Shaping a nanobody against a bacterial DUF2508 family protein

The surface this nanobody covers on its target, a bacterial DUF2508 family protein, is formed by helices and a short connecting loop. It mixes aromatic and aliphatic side chains with polar and charged ones.

Target sequence: MFGKKKNPATYDEKYLLQELMMTKKAMYTAYSNLDNVTDPDLIDCYIYQLNSEQKRYNYLLAKAKESQLSASEF

Starting nanobody: QVQLVESGGGLVQAGGSLRLSCAASGYTSGIRFWGWFRQAPGKEREGVAAMKLKNDKTLYADSVKGRFTISRDKGKNTVYLQMDSLKPEDTATYYCAAILSLSSLFFLLQWGQGTQVTVSS

Modelled complex:
Amino acid sequence: MFGKKKNPATYDEKYLLQELMMTKKAMYTAYSNLDNVTDPDLIDCYIYQLNSEQKRYNYLLAKAKESQLSASEF
Amino acid sequence: QVQLVESGGGLVQAGGSLRLSCAASGYTSGIRFWGWFRQAPGKEREGVAAMKLKNDKTLYADSVKGRFTISRDKGKNTVYLQMDSLKPEDTATYYCAAILSLSSLFFLLQWGQGTQVTVSS
Repeated sequence: MFGKKKNPATYDEKYLLQELMMTKKAMYTAYSNLDNVTDPDLIDCYIYQLNSEQKRYNYLLAKAKESQLSASEF
Repeated sequence: QVQLVESGGGLVQAGGSLRLSCAASGYTSGIRFWGWFRQAPGKEREGVAAMKLKNDKTLYADSVKGRFTISRDKGKNTVYLQMDSLKPEDTATYYCAAILSLSSLFFLLQWGQGTQVTVSS
């Protein structure tokens, strides 16, 4: 019994933490592209990118709180 | 932690002018980017004007260049959109957006609720 039964929440927690960090990096990348934009036609592209990643980040953050993960670890 | 409130929308005849305002409250020292976007019924929301606060550089959609001007009030966390020579195709809901820096690697997008601009012929 000891060490043979994995808590599914623990496995999901490690995957979830990795996804949060990757999503946060994607948000930074979208902002960096927007900060460097010179063609106004690309503003919508980067704004939509940032908005999409932010929605994913908020979803993952809510799931992390349900699984007792600390948001500060990201 | 930033709230954006647009004002100044309304009904105007073609050729007229309107000035939109977007006031920010809360954590405003982190704002790095201002933008104005618009959405007409049945269309996607589109960028109209943007301002990068680092150097106050402005960018405009081709459809509004020479007619619209984005500016800000340094003493108030407020950005403006001066809209001149308005056309019926400018009719839309106008949204203010801001991007906040929460840290050197963490940036968030915030939207206002929008203000209606209707240009009659």

All structures here are computer models, and every effect on binding is predicted by scoring those models, not measured. Residues are numbered sequentially along each chain, without an antibody numbering scheme. Each step edits the incumbent, the best design so far. Edited residues belong to the binder, and the partners they touch belong to the target.

What happens with F33L+F107L? In the starting binder, Phe33 of CDR1 rests on the target's Leu34, and Phe107 of CDR3 lies against Tyr28 and Tyr31. Predicted affinity is far lower, and no reliable pose emerges. Leucine keeps the hydrophobic character but lacks a flat ring, so shape may matter at one or both sites.

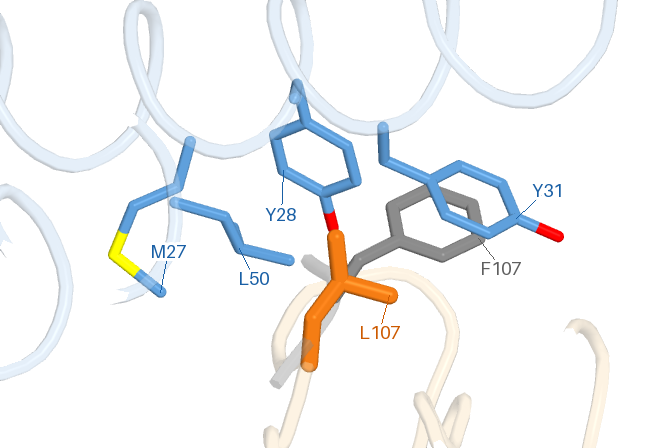
F107L near the target's Met27, Tyr28, Tyr31 and Leu50, with the old side chain gray, the new one orange and target residues blue. Only one of the repeated predictions is pictured each time, with dashes for its possible hydrogen bonds; the discussion ignores those that don't recur across predictions.

How does L105F+F106Y fare? In CDR3, Leu105 touches Tyr28, while Phe106 sits among Lys24, Met27 and Tyr57. The variant scores far below the incumbent. Phe105 meets Lys24 instead, and Tyr106 leaves Lys24 but hydrogen-bonds to Asn58. The binder's framework residues Arg45, Gly47 and Trp111 lose their hydrogen bonds to the target, suggesting that the added bulk disturbs the fit well beyond the loop.

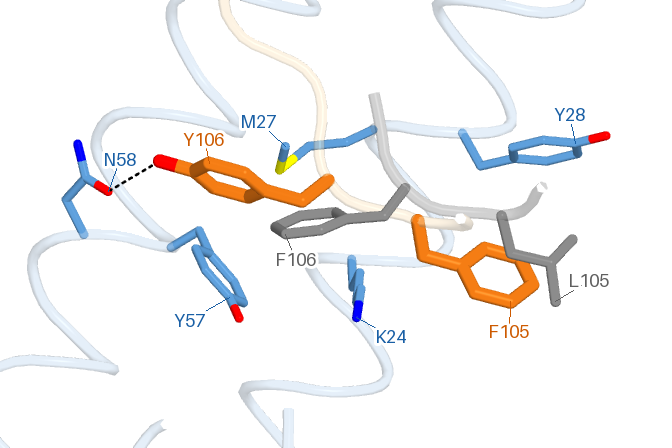
F106Y and L105F with the target's Lys24, Met27, Tyr28, Tyr57 and Asn58.

What about R32Y+F107L+L109P? Arg32 in CDR1 leans on Tyr31, and Phe107 on Tyr28 and Tyr31. Leu109 in CDR3 contacts Ile47, Leu50 and Asn51, with a backbone hydrogen bond to Gln54. The modelled interface deteriorates sharply and the pose shifts. Tyr32 gains Leu34 and a hydrogen bond to Asp35, but Leu107 leaves both tyrosines. Pro109 keeps the packing without the backbone bond, perhaps because proline has no amide hydrogen to donate.

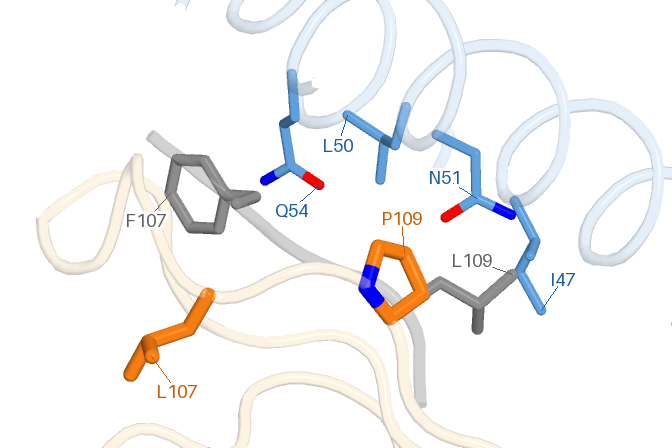
L109P and F107L near the target's Ile47, Leu50, Asn51 and Gln54, with the old binder laid onto the new pose.

Where does F33L+F107L+L109Y lead? It replaces the rings over Leu34, Tyr28 and Tyr31, along with the leucine beside Ile47, Leu50, Asn51 and Gln54. Predicted affinity is again much lower, with no dependable pose. The first two edits have already fared badly together, so we learn only that Tyr109 does not rescue them.

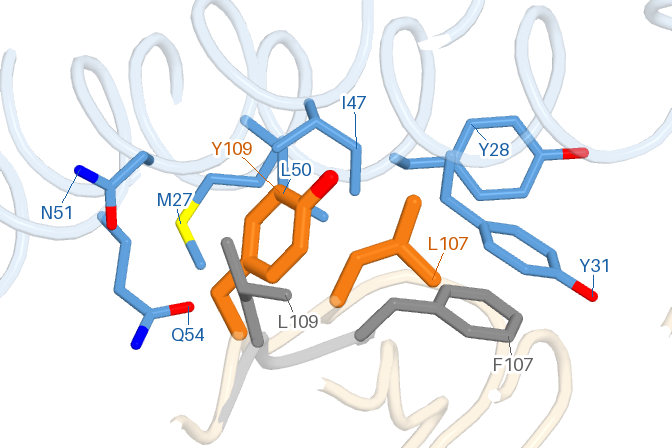
F107L and L109Y laid onto the earlier pose, near the target's Tyr28, Tyr31, Ile47, Leu50 and Gln54.

What does K52I+L105G+F107V do? Lys52 in CDR2 lies against Asp35 and hydrogen-bonds to the backbone of Asp35 and Val37. Leu105 touches Tyr28, and Phe107 covers Tyr28 and Tyr31. The modelled interface improves, making this the new incumbent. Ile52 keeps only the Asp35 packing, Gly105 hardly meets the target, and Val107 holds both tyrosines while adding Met27. The binder's Lys54 also gains a hydrogen bond to Asn36. A trimmer CDR3 may settle more easily against the helix, though the credit cannot be divided among the edits.

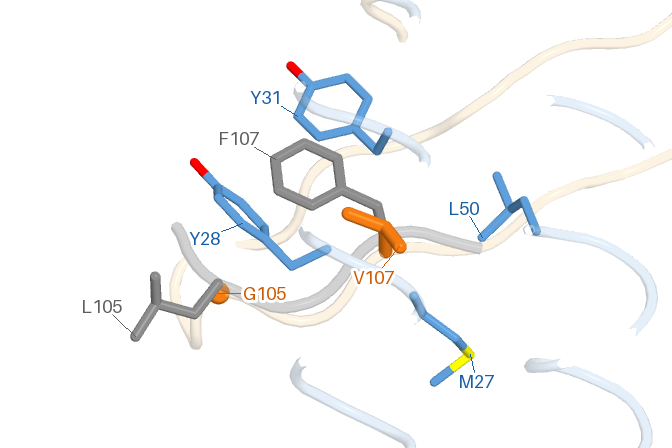
F107V and L105G with the target's Met27, Tyr28, Tyr31 and Leu50.

What follows from I99L+S101Y+L109Q? In CDR3, Ile99 contacts Tyr31 and Leu50, Ser101 touches Tyr31, and Leu109 meets Leu50, Asn51 and Gln54. This design scores far below the incumbent and has no trustworthy pose. A large ring at 101 could crowd the target's Tyr31, and polar glutamine may be a poor partner for its Leu50.

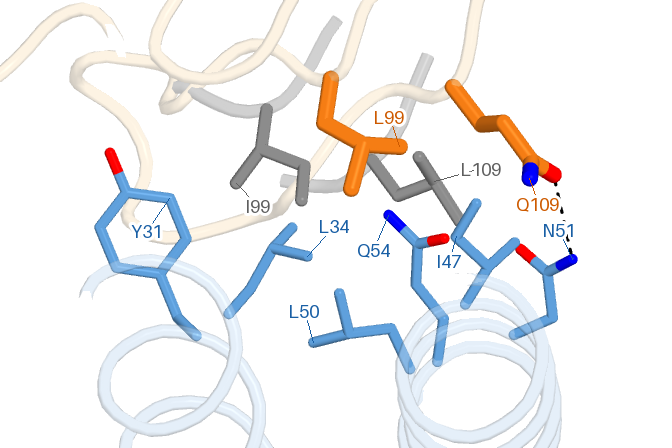
I99L and L109Q near the target's Tyr31, Leu34, Ile47, Leu50, Asn51 and Gln54.

How does the interface respond to L59R+L108F? Leu59 in CDR2 rests on Val37, Pro40 and Ile43, while Leu108 in CDR3 only grazes Gln54. Predicted affinity is about the same, and the incumbent stays. Arg59 lies along Thr38 and Ile43 and hydrogen-bonds to the Val37 backbone, while Phe108 remains peripheral. Arginine's long hydrocarbon stem plausibly stands in for leucine.

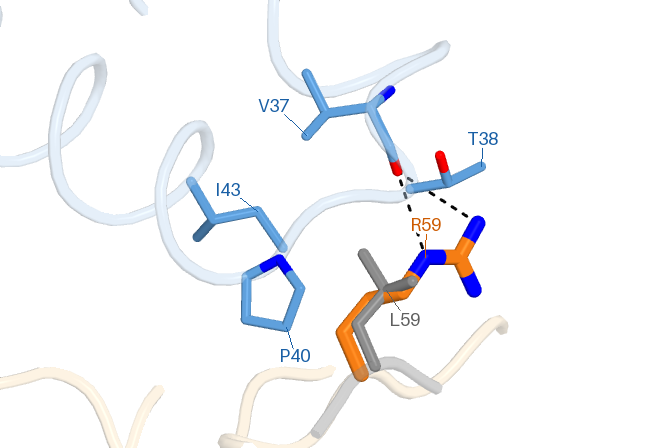
L59R with the target's Val37, Thr38, Pro40 and Ile43.

What comes of F33L+G105Y+L109F? Phe33 now contacts Leu34 and Ile47, Gly105 skims Lys24 and Tyr28, and Leu109 sits by Leu50, Asn51 and Gln54. Predicted affinity is far lower, and the binder cannot be placed with confidence. Every variant with Leu33 has behaved this way, but the new rings could also overfill their sites.

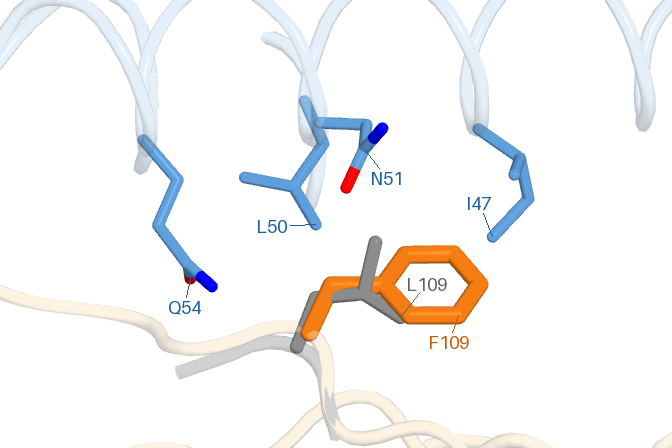
L109F laid onto the earlier pose, near the target's Ile47, Leu50, Asn51 and Gln54.

And F33Y+I52R+I99Y? Phe33 lies on Leu34 and Ile47, Ile52 on Asp35, and Ile99 on Tyr31 and Leu50. The result scores well below the incumbent, a large drop that leaves no credible pose. Arginine might seem a natural partner for Asp35, but the other edits push bulk and hydroxyl groups into a mostly hydrophobic patch, which may outweigh any attraction.

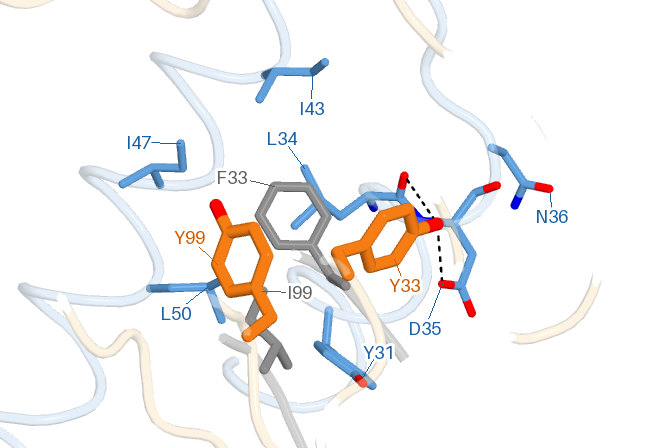
I99Y and F33Y near the target's Tyr31, Leu34, Ile43, Ile47 and Leu50.

What is the effect of K57R+L59I+L108G? Lys57 in CDR2 brushes Val37 and Thr38, Leu59 contacts Val37, Pro40 and Ile43, and Leu108 is just within reach of Gln54. Predicted affinity is lower. Arg57 hydrogen-bonds to the backbone of Asp35 and Val37, Ile59 adds Thr38, and Gly108 stays marginal. Meanwhile the binder's Phe37 leaves Ile43 and its Lys54 loses the bond to Asn36. With both gains and losses, the contacts give no clear explanation.

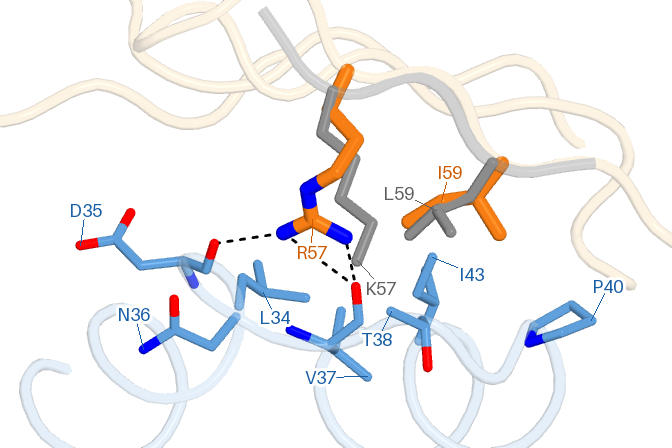
L59I and K57R with the target's Asp35, Asn36, Val37, Thr38, Pro40 and Ile43.

Does K54R+F106I+L108S change the picture? Lys54 in CDR2 forms a salt bridge with Asp35 and a hydrogen bond with Asn36. Phe106 touches Lys24, Met27 and Tyr57, and Leu108 skims Gln54. The variant scores level with the incumbent, which is kept. Arg54 preserves lysine's interactions and adds a bond to the Asp35 backbone, Ile106 retains only Lys24, and Ser108 stays at the edge. The ring at 106 seems dispensable here, unless the other edits offset its loss.

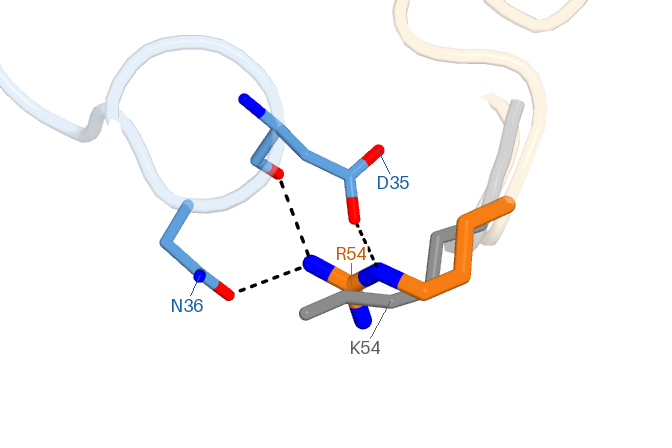
K54R with the target's Asp35 and Asn36.

What might G105L+L108P do? Both old residues make only glancing contact, Gly105 with Lys24 and Tyr28, and Leu108 with Gln54. The modelled interface deteriorates severely, leaving no reliable pose. Glycine permits unusual backbone angles and proline restricts them, so these edits may reshape CDR3 even from its margins.

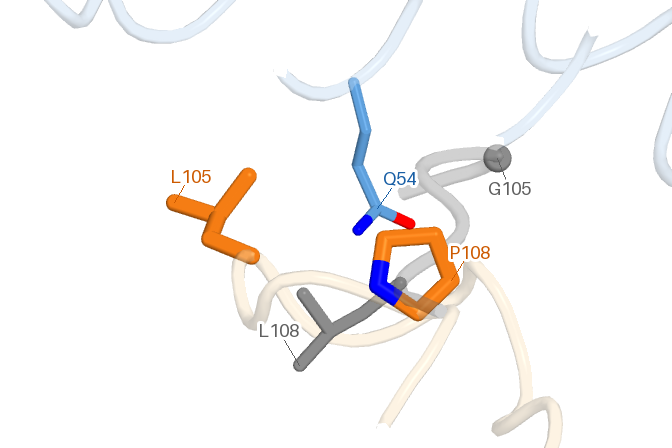
L108P and G105L near the target's Gln54.

How about G105S+F106L+V107R? Gly105 lightly touches Lys24 and Tyr28, Phe106 meets Lys24, Met27 and Tyr57, and Val107 nestles among Met27, Tyr28 and Tyr31. Predicted affinity is far lower, and no convincing pose is found. A long, charged arginine in valine's hydrophobic niche is a plausible cause, although nothing separates it from the neighboring edits.

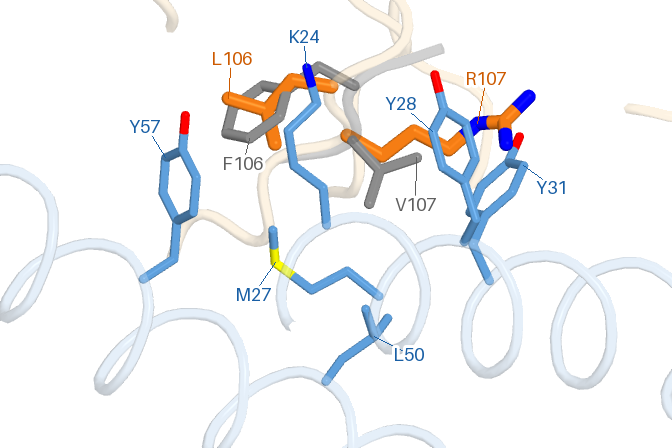
V107R and F106L near the target's Lys24, Met27, Tyr28, Tyr31, Leu50 and Tyr57.

What does the model make of L59A+S104T+F106V? Leu59 covers Val37, Pro40 and Ile43, Ser104 in CDR3 grazes Lys24, and Phe106 spans Lys24, Met27 and Tyr57. The design scores far below the incumbent. Ala59 scarcely reaches Thr38 and Ile43, while Thr104 and Val106 merely brush Lys24. Shortening side chains at both ends of the interface probably gives up too much packing.

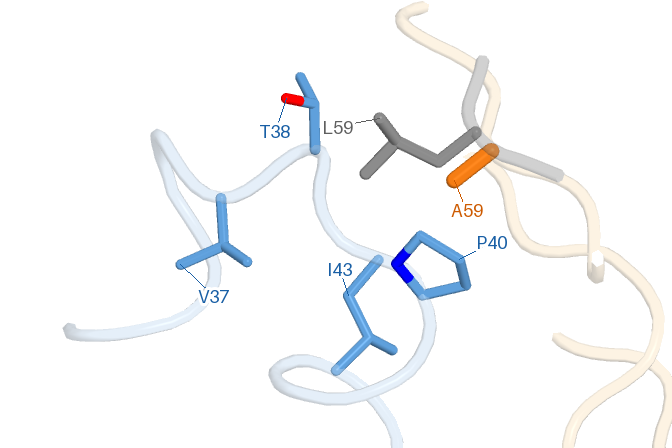
L59A with the target's Val37, Thr38, Pro40 and Ile43.

How does F33Y+A50S+L108I compare? Phe33 rests on Leu34 and Ile47, Ala50 in CDR2 skims Ile43, and Leu108 skims Gln54. The modelled interface deteriorates. Tyr33 trades its partners for Ile43, while Ser50 and Ile108 keep their faint contacts. The binder's Arg32 gains a salt bridge to Asp35, but its Lys54 loses the bond to Asn36. The added hydroxyls may sit poorly on this nonpolar surface.

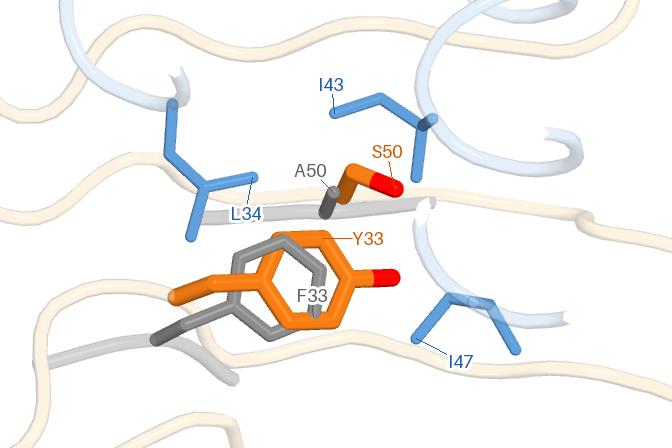
F33Y and A50S with the target's Leu34, Ile43 and Ile47.

What happens under I99V+S101V? Ile99 touches Tyr31 and Leu50, and Ser101 touches Tyr31. Predicted affinity is higher, and this variant becomes the incumbent. Val99 contacts Leu34 and Leu50, Val101 lies against Tyr31, and the binder's Leu109 regains Ile47. Valine likely offers the tyrosine ring a more suitable nonpolar surface than serine does, while the smaller residue at 99 may make room. Neither edit is tested alone.

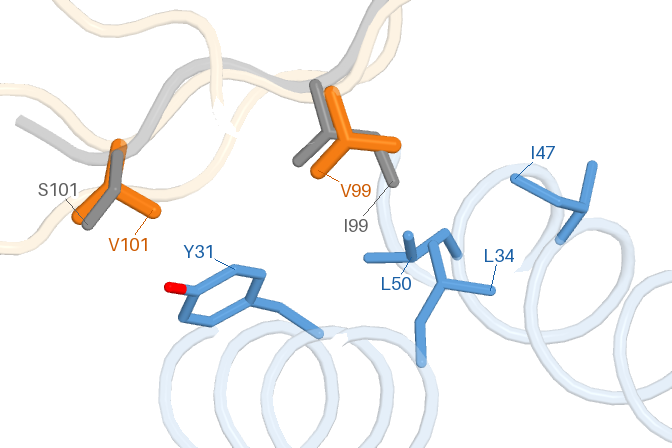
I99V and S101V with the target's Tyr31, Leu34, Ile47 and Leu50.

Does I52L+L108I make a difference? Ile52 lies against Asp35, and Leu108 has only slight contact with Gln54. Predicted affinity is essentially unchanged, so the incumbent remains. Leu52 switches to Val37, and Ile108 is as peripheral as leucine was. Both sites appear to tolerate the swap, hinting that the decline with F33Y+A50S+L108I comes from its first two edits.

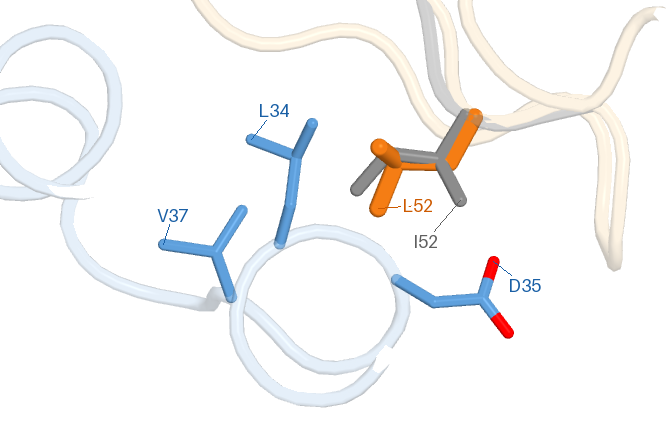
I52L with the target's Leu34, Asp35 and Val37.

What about K54R+L108S on this background? Lys54 engages Asp35 and Asn36, and Leu108 grazes Gln54. The variant scores about even with the incumbent and is not carried forward. Arg54 again keeps the salt bridge and hydrogen bond and also reaches the Asp35 backbone, while Ser108 only brushes Met27 and Gln54. Either positive side chain seems able to serve the target's aspartate.

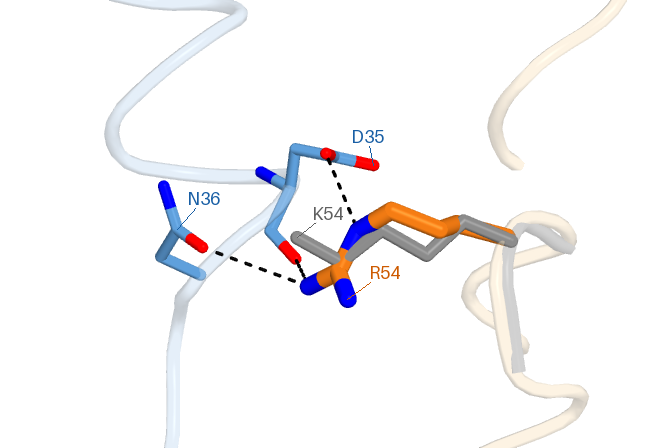
K54R beside the target's Asp35 and Asn36.

The best design overall carries K52I+I99V+S101V+L105G+F107V. It scores above the starting nanobody, and its interface is modelled with confidence.

Final nanobody: QVQLVESGGGLVQAGGSLRLSCAASGYTSGIRFWGWFRQAPGKEREGVAAMILKNDKTLYADSVKGRFTISRDKGKNTVYLQMDSLKPEDTATYYCAAVLVLSSGFVLLQWGQGTQVTVSS

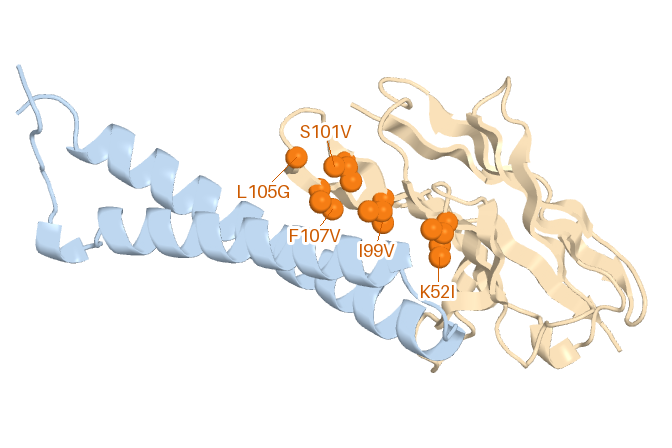
The whole final complex, with the target pale blue, the binder pale orange and side chains that differ from the start as orange spheres.

What does this target want from a binder? The predictions favor compact hydrophobic side chains in CDR3: valines at binder positions 99, 101 and 107 against the target's Met27, Tyr28, Tyr31, Leu34 and Leu50, with glycine at 105. They also favor keeping the binder's Phe33 over Leu34, Ile43 and Ile47, and its Leu109 beside Ile47, Leu50 and Asn51, with a backbone bond to Gln54. Every variant that replaces either scores lower, though always alongside other edits. The unedited framework supports this patch through Phe37 and Trp111, and through backbone hydrogen bonds from Arg45 and Gly47 to the target's Tyr48 and Asp44.

Around the edges, the models favor lysine or arginine at binder position 54 for the target's Asp35 and Asn36, and accept isoleucine or leucine at 52. Position 59 appears to need enough length to reach Ile43, as leucine or arginine provides. Phenylalanine suits 106, with isoleucine tolerated, and 108 accepts varied side chains.

The predictions argue against rings at 99, 101, 105 or 109, leucine or arginine at 107, proline at 108 or 109, and shrinking 59 and 106 together. These cautions all come from combined edits. Across the run, close hydrophobic fit appears to count for more in predicted affinity than additional hydrogen bonds.